# Substitutions in a minibinder against a glyoxalase-like protein

The target is a glyoxalase-like domain-containing protein from Actinomycetes.

Target sequence: MVNLVIDAADPRRLAAFWAGVLGWRIALTGPGVVVVRAPAGDGWDLDVCFVPVREPKTGRNRIHLDLASATDRAQAERVAAARELGGPLDIGQGDVPWEVLADPEGNEFCVLGPRDHPPR

Starting binder sequence: SPPPIRFDLRGLPEDRVTFERRDGRLVISVENQSLILAPDVGPIPVTFIDADGRPFTSRIRAN

Predicted starting complex, target first:
């Protein structure tokens, strides 16, 4: 199991957003953590763990999940779901072909089309 | 498979990223986020964008 740990001001709200955007389930809800679990698949397993903090958010987020889309329609549907879930703050698109969004706490993420490649 | 994981380290001093091995786990921390590999997990591919904006992929394992 690989765990991505994200400090959150409101772990329940942020986890609900990510579970909705990813299509993953909430595997645990507790006072110290909310866990969003990726479906079982080939290779390695991932949990995203939201833990409460009181510290001010610093700059941009540094650990990204690059959300691949099999088709242009799948990309558009994920962007629409993110907007409906109360997600993206307007953080600017920049000069990239994929969608750049922010979660309810201002953490940036990207929704890639079927042929997009993030900067290497 | 899970989505690709990318560390964006642009503009960070080297001491803002920590690698810690504890009880067979690997913990990689940057600011408000951490990636934790349970014991015997890996190798997994991770892309880093270094302080100068240069990308590289590393295979990371807990042990």
């Amino acid at each position: 199991m690989v765990n991505l740990v994200i400090d959150a001001a409101d772990p329940r709200r942020l986890a609900a957003f990510w579970a909705g955007v990813l299509g993953w389930r909430i595997a645990l809800t507790g006072p110290g953590v909310v866990v969003v679990r990726a479906p079982a698949g080939d290779g390695w397993d991932l949990d995203v763990c939201f833990v409460p903090v009181r510290e001010p958010k610093t700059g941009r987020n540094r650990i990204h999940l690059d959300l691949a889309s099999a088709t242009d329609r799948a990309q558009a549907e994920r962007v629409a779901a993110a907007r409906e879930l109360g997600g993206p703050l307007d953080i600017g698109q920049g000069d990239v072909p994929w969608e750049v969004l922010a979660d309810p706490e201002g953490n940036e993420f990207c929704v890639l089309g079927p042929r997009d490649h993030p900067p290497r | 498979s899970p989505p690709p994981i990318r560390f964006d380290l642009r503009g960070l001093p080297e001491d803002r990223v920590t690698f810690e091995r504890r009880d067979g786990r690997l913990v990689i921390s940057v600011e408000n986020q951490s990636l934790i590999l349970a014991p015997d997990v890996g190798p997994i591919p991770v892309t880093f964008i270094d302080a100068d904006g240069r990308p590289f992929t590393s295979r990371i394992r807990a042990n």

None of these binders has been made or tested; all structures and binding effects are computed predictions.

## Step 1: glutamate in place of Ser1, methionine in place of Glu31

Predicted binding after these two binder substitutions is about the same. Like the serine, Glu1 only grazes the target near Asp42. Met31 gives up a salt bridge to the target's Arg62 and just brushes that residue and Thr58. The bridge may be dispensable, though the paired change could mask its loss. The starting design remains the running best.

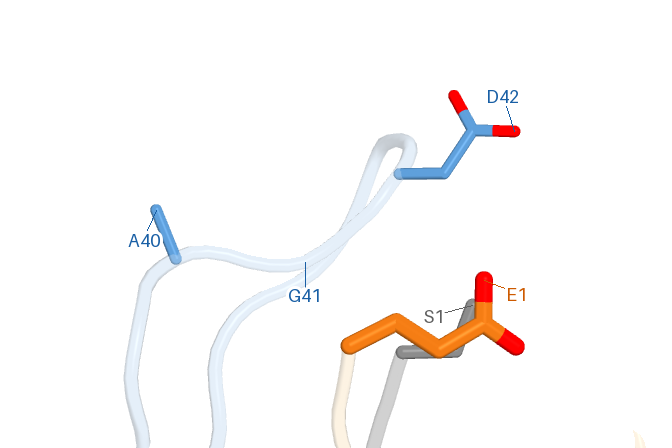
Glutamate in place of Ser1 near the target's Ala40, Gly41 and Asp42, with the old side chain gray, the new one orange and target residues blue. Each close-up shows one of several predicted models, with close polar atoms joined by dashes; some don't hold up in repeat predictions, and the text doesn't count them.

## Step 2: tyrosine in place of both Arg6 and Phe7

The predicted change in binding for this pair is a decrease. On the binder's first strand, Tyr6 keeps the backbone hydrogen bond to the target's His64 and adds another hydrogen bond there, but cannot replace arginine's salt bridge to the target's Asp66. Tyr7 rests against the target's Ile63, as phenylalanine did. Either the lost charge pair or a hydroxyl in a nonpolar setting could be responsible. Neither substitution is kept.

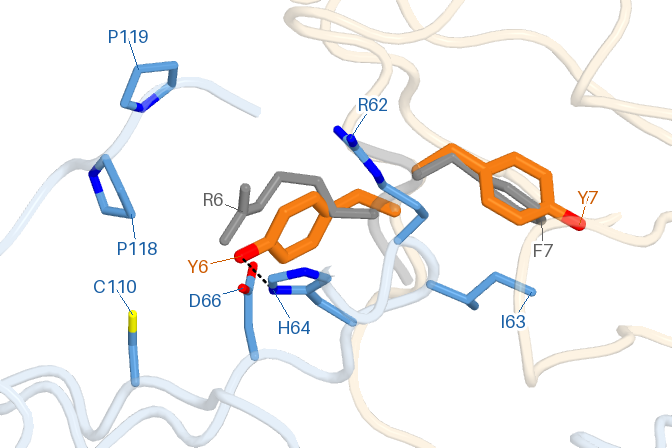
Tyrosine in place of Arg6 and Phe7, with target residues including Ile63, His64 and Asp66.

## Step 3: methionine in place of Ile44

If this substitution is applied to the binder, binding is predicted to go down sharply. Ile44, on the fifth strand, lies against the target's Val2 and Trp44, while the variant has no reliable bound structure. Methionine is also hydrophobic, so the contacts do not explain so large a loss. The running best is unchanged.

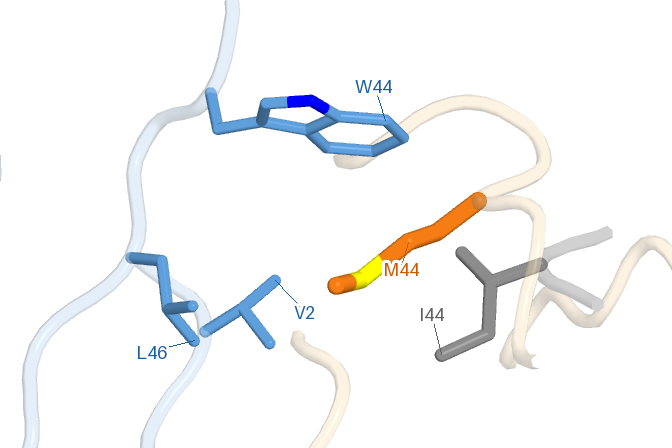
Methionine in place of Ile44, with the target's Val2, Trp44 and Leu46.

## Step 4: methionine in place of both Pro4 and Ile44

For this variant, predicted affinity relative to the running best rises. Met4 preserves the first strand's backbone hydrogen bond with the target's Asp66 and reaches the target's Pro118. Met44 now sits against the target's Val2 and Trp44, as isoleucine did. Nearby, the binder's Pro3 gains contact with the target's Leu65, while its Ile5 leaves the target's Trp44.

Since Met44 alone fared badly, position 4 is the likelier source of the gain, perhaps through longer reach or a backbone freed from proline's ring. Both substitutions enter the running best.

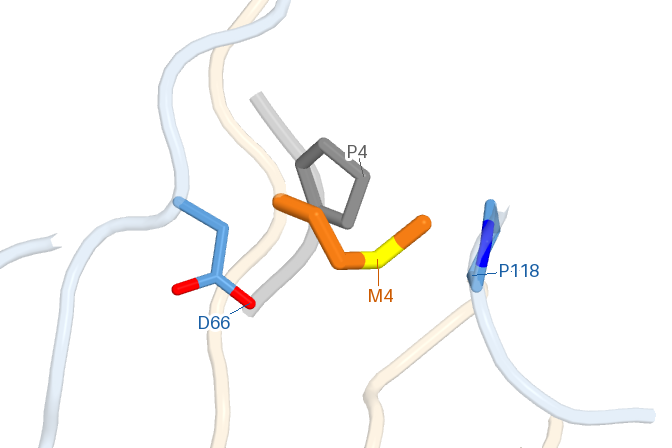
Methionine in place of Pro4, with the target's Asp66 and Pro118.

## Step 5: serine in place of Thr57

The Ser57 variant should, by prediction, bind the target less tightly than the running best. Both residues, on the binder's sixth strand, hydrogen-bond to the backbone of the target's Pro119 and Arg120, so the contacts offer no explanation. Serine lacks threonine's branching, which generally favors strands, and that may matter here. Thr57 stays.

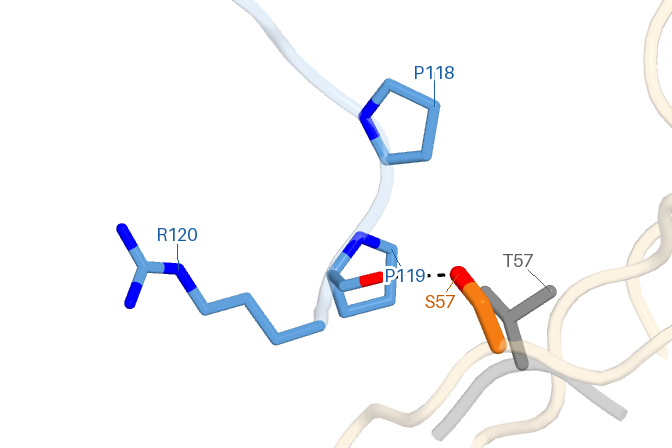
Serine in place of Thr57, with the target's Pro118, Pro119 and Arg120.

## Step 6: leucine in place of Phe7, tyrosine in place of Glu31

This variant probably binds less strongly, the modelling suggests. Leu7 touches the target's Arg62 instead of Ile63. Tyr31 still leans on that arginine but has no charge for a salt bridge. New hydrogen bonds from the binder's Asn32 to the target's Asp7 and Asn107 apparently do not compensate. Either substitution could be costly, and both are dropped.

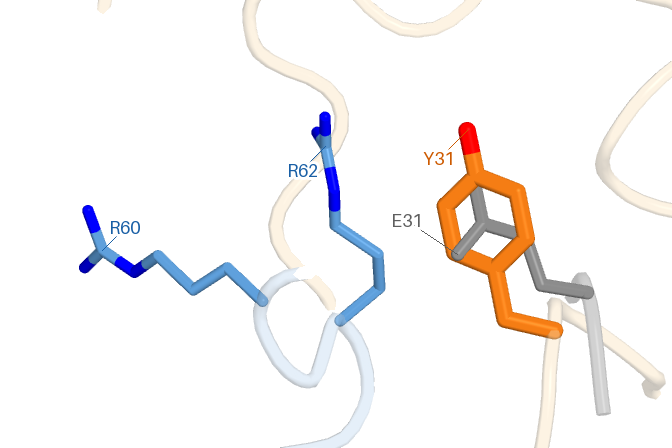
Tyrosine in place of Glu31, with the target's Arg60 and Arg62.

## Step 7: arginine in place of Met4

Binding after this substitution is predicted to be stronger. Arg4 retains the backbone hydrogen bond with the target's Asp66, and its long side chain still meets the target's Pro118. The unchanged contacts leave the gain unexplained. A positive charge near the acidic Asp66 may help, although no salt bridge from Arg4 appears. This variant becomes the running best.

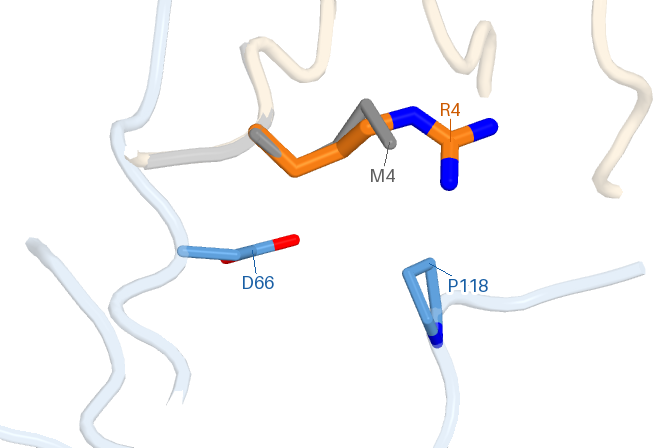
Arginine in place of Met4, with the target's Asp66 and Pro118.

## Step 8: glutamate in place of Arg16

The computed effect on binding is a decrease. Neither residue in this binder loop touches the target consistently, so any cause is probably indirect. Reversing a charge could alter the loop's stability or longer-range attraction to the target. Arg16 is retained.

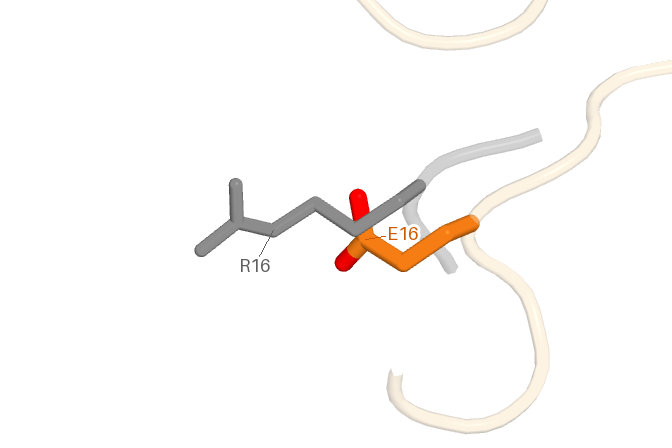
Glutamate in place of Arg16, with no target residue close enough to draw.

## Step 9: glutamate in place of Arg10

If this binder loop takes the substitution, binding is expected to go down. Arg10 lies near the like-charged Arg60 of the target, and glutamate turns that encounter into a salt bridge while keeping a hydrogen bond with the target's Arg62. However, Arg62 trades its salt bridge with the binder's Glu31 for one with the binder's Asp8. The added acid may disturb a charge network that already works. Arg10 stays.

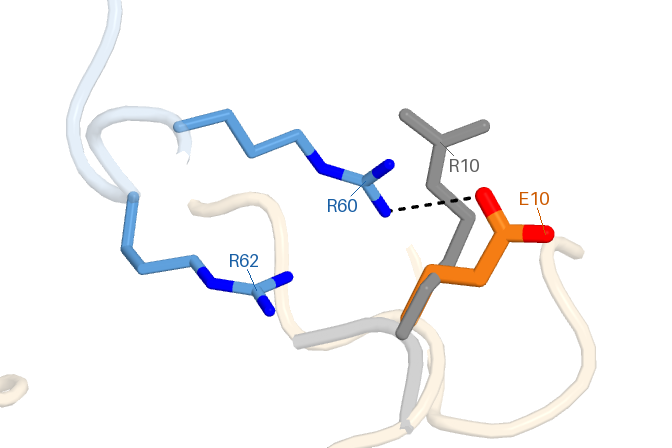
Glutamate in place of Arg10, with the target's Arg60 and Arg62.

## Step 10: valine in place of Thr57

For the Val57 variant, predicted affinity stays about level. In the running best, Thr57 now simply rests on the target's Arg120; valine does likewise and also meets the target's Pro119. Taken with the serine result, this suggests that a branched shape matters more than a hydroxyl. Valine is not adopted.

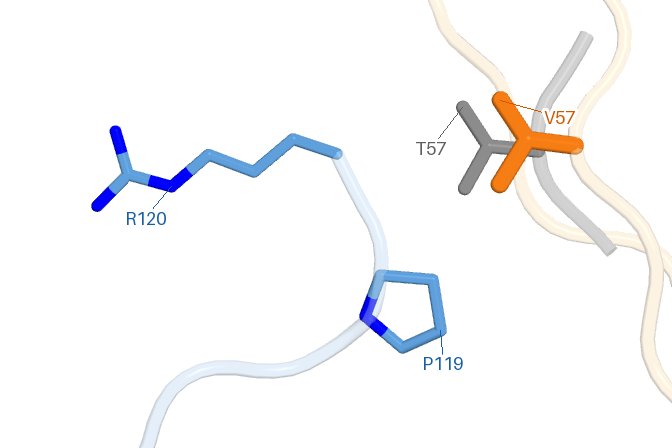
Valine in place of Thr57, with the target's Pro119 and Arg120.

## Step 11: aspartate in place of Leu35

The Asp35 variant is expected to bind far less tightly than the running best. Leu35, on the binder's fourth strand, covers the target's Val2 and Leu4. With aspartate, no dependable complex emerges, plausibly because a charge would have to shed water against these nonpolar side chains without a partner. Leucine stays.

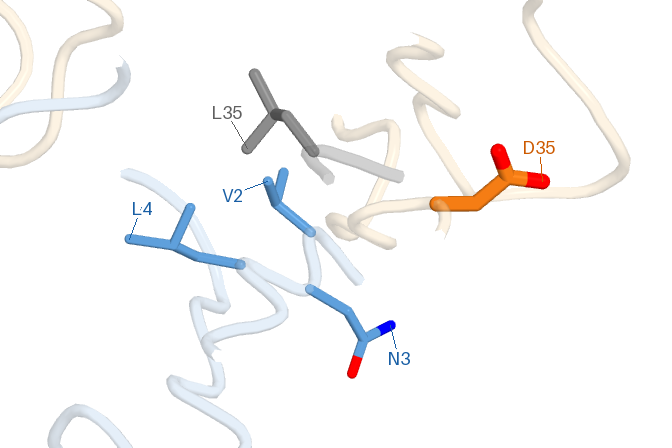
Aspartate in place of Leu35, laid onto the earlier design's pose, with the target's Val2, Asn3 and Leu4.

## Step 12: isoleucine in place of Met44

This reversion probably binds about as strongly, according to the prediction. Either residue sits against the target's Val2 and Trp44. Methionine thus seems to add little once Arg4 is present, which supports position 4 as the source of the gain in step 4. The running best keeps Met44.

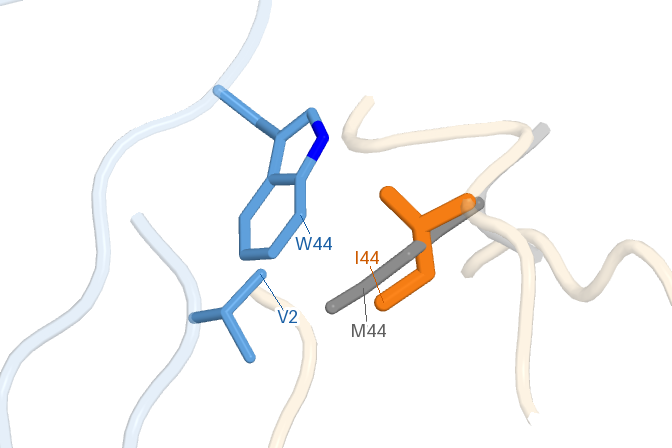
Isoleucine in place of Met44, with the target's Val2 and Trp44.

## Step 13: glutamate in place of Arg10, isoleucine in place of Leu37

Predicted binding after this pair is far weaker. No credible bound arrangement remains to replace Arg10's hydrogen bond with the target's Arg62, or Leu37's contact from the fourth strand with the target's Val2. Glu10 alone cost less, so Ile37 appears to add to the damage, at least in this combination. Both are discarded.

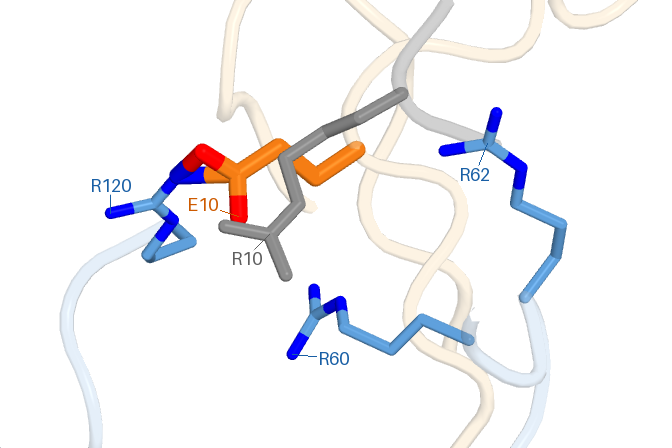
Glutamate in place of Arg10, with the target's Arg60, Arg62 and Arg120.

## Step 14: valine in place of Leu12

The computed change in binding is essentially none. From its binder loop, valine still reaches the target's Arg62, whose long side chain offers a nonpolar stretch. Either hydrophobic residue seems adequate, and Leu12 stays.

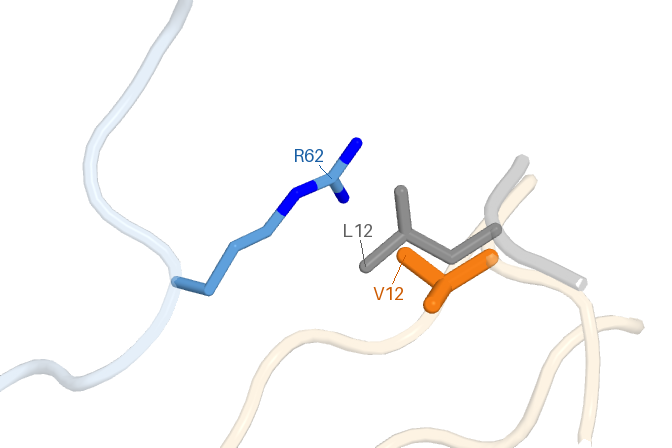
Valine in place of Leu12, with the target's Arg62.

## Step 15: isoleucine in place of Leu37, arginine in place of Phe56

If both substitutions are made, binding is predicted to go down. Ile37 only skims the target's Met1 and Val2, loosening leucine's contact with Val2. Phe56 had no lasting target contact, and Arg56 just reaches the like-charged Arg120 of the target. The binder's Glu31 also loses its salt bridge. A poorer fit at position 37 would agree with step 13, but isoleucine is not tried alone. Neither change is kept.

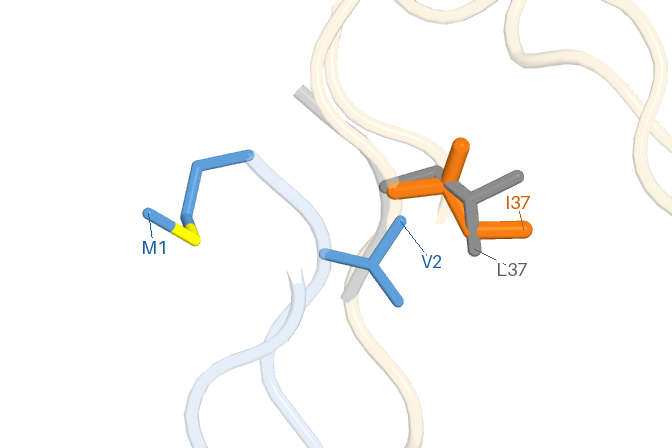
Isoleucine in place of Leu37, with the target's Met1 and Val2.

## Step 16: asparagine in place of Glu31

For the Asn31 variant, predicted affinity falls steeply. Glutamate both lies against the target's Arg62 and pairs with its charge. The shorter, neutral asparagine holds no contact, and the binder shifts on the target. Because uncharged methionine was tolerated in step 1, albeit alongside another substitution, reach may matter as well as charge. Glu31 stays.

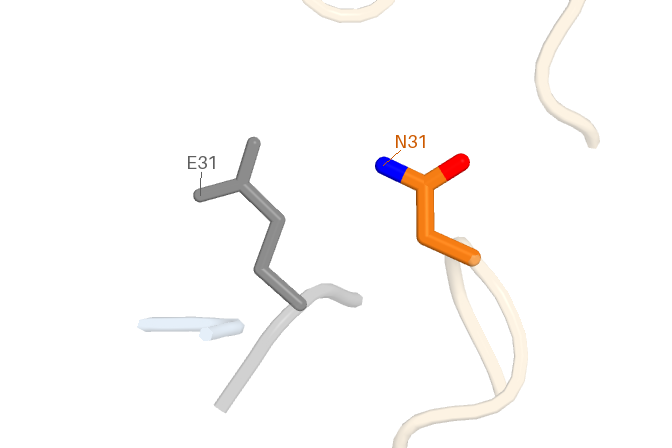
Asparagine in place of Glu31, with the old binder laid onto the new pose and no target residue close enough to draw.

## Step 17: threonine in place of Ile36

The Thr36 variant should bind about as well as the running best, the prediction indicates. This fourth-strand position hydrogen-bonds to the target's Asn3 through the backbone, which either branched, strand-friendly residue can presumably support. Ile36 is retained.

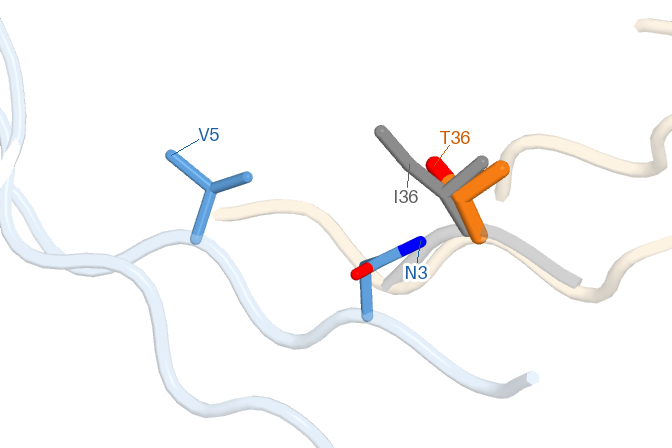
Threonine in place of Ile36, with the target's Asn3 and Val5.

## Step 18: tyrosine in place of Phe56

The Tyr56 variant probably binds about as strongly, judging by the modelling. Phenylalanine has no persistent target contact, and tyrosine only grazes the target's Pro119. This sixth-strand position seems too peripheral for a hydroxyl to matter. Phe56 stays.

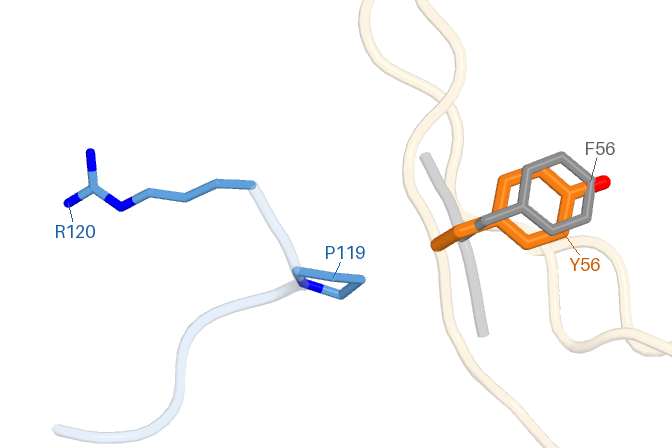
Tyrosine in place of Phe56, with the target's Pro119 and Arg120.

## Step 19: arginine in place of Asp8

Binding after this substitution is predicted to be far weaker. Asp8, on the binder's first strand, forms a salt bridge with the target's Arg60 and hydrogen-bonds with its Arg62. The variant yields no trustworthy complex, likely because a bulky positive group now faces those arginines. Asp8 is kept.

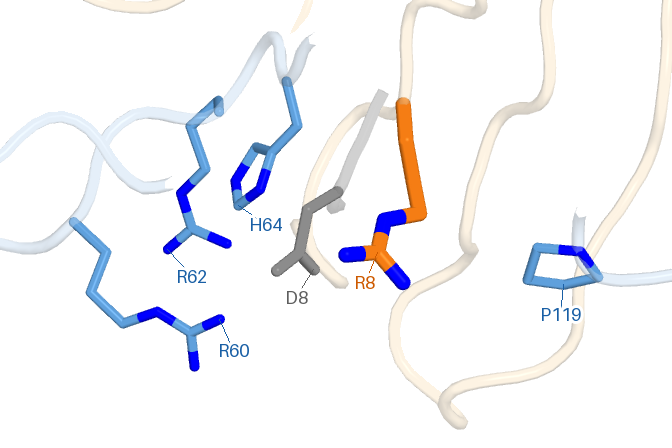
Arginine in place of Asp8, laid onto the earlier design's pose, with the target's Arg60, Arg62, His64 and Pro119.

## The resulting design

The best design overall comes from step 7, with arginine in place of Pro4 and methionine in place of Ile44. It has a confidently modelled interface and is predicted to bind far better than the start.

Final binder sequence: SPPRIRFDLRGLPEDRVTFERRDGRLVISVENQSLILAPDVGPMPVTFIDADGRPFTSRIRAN

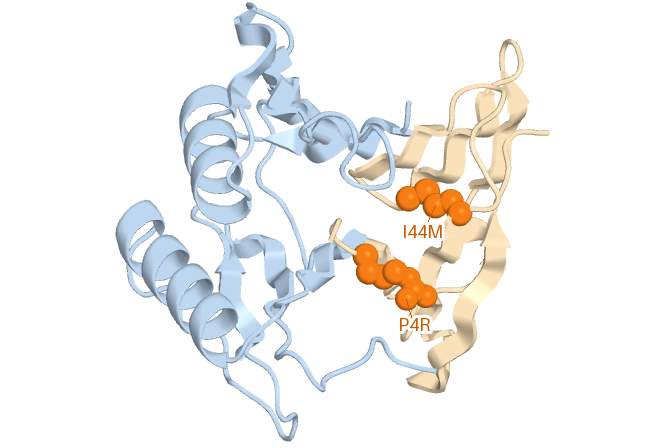
The whole final complex, with the target pale blue, the binder pale orange and side chains that differ from the start as orange spheres.

## What this target wants

The predictions favor a binder that makes backbone hydrogen bonds along two stretches of the target: binder positions 4, 6 and 8 with Asp66, His64 and Arg62, and positions 34, 36 and 38 with Val5, Asn3 and Met1.

Along the first stretch, they favor a long side chain at binder position 4, arginine above methionine, reaching the target's Pro118. The binder's Arg6 and Phe7, which meet the target's Asp66 and Ile63, are best left together. The target's Arg60 and Arg62 suit acids at binder positions 8 and 31.

Along the second, the predictions favor the binder's Leu35 and Leu37 against the target's Val2, with isoleucine or methionine at position 44 beside the target's Trp44, given Arg4. Elsewhere, position 57 prefers a branched residue, while 12, 36 and 56 tolerate modest changes.

The modelling argues most strongly against aspartate at binder position 35, arginine at 8 and asparagine at 31. It also disfavors glutamate at 16, away from the target, and at 10, despite the salt bridge it creates.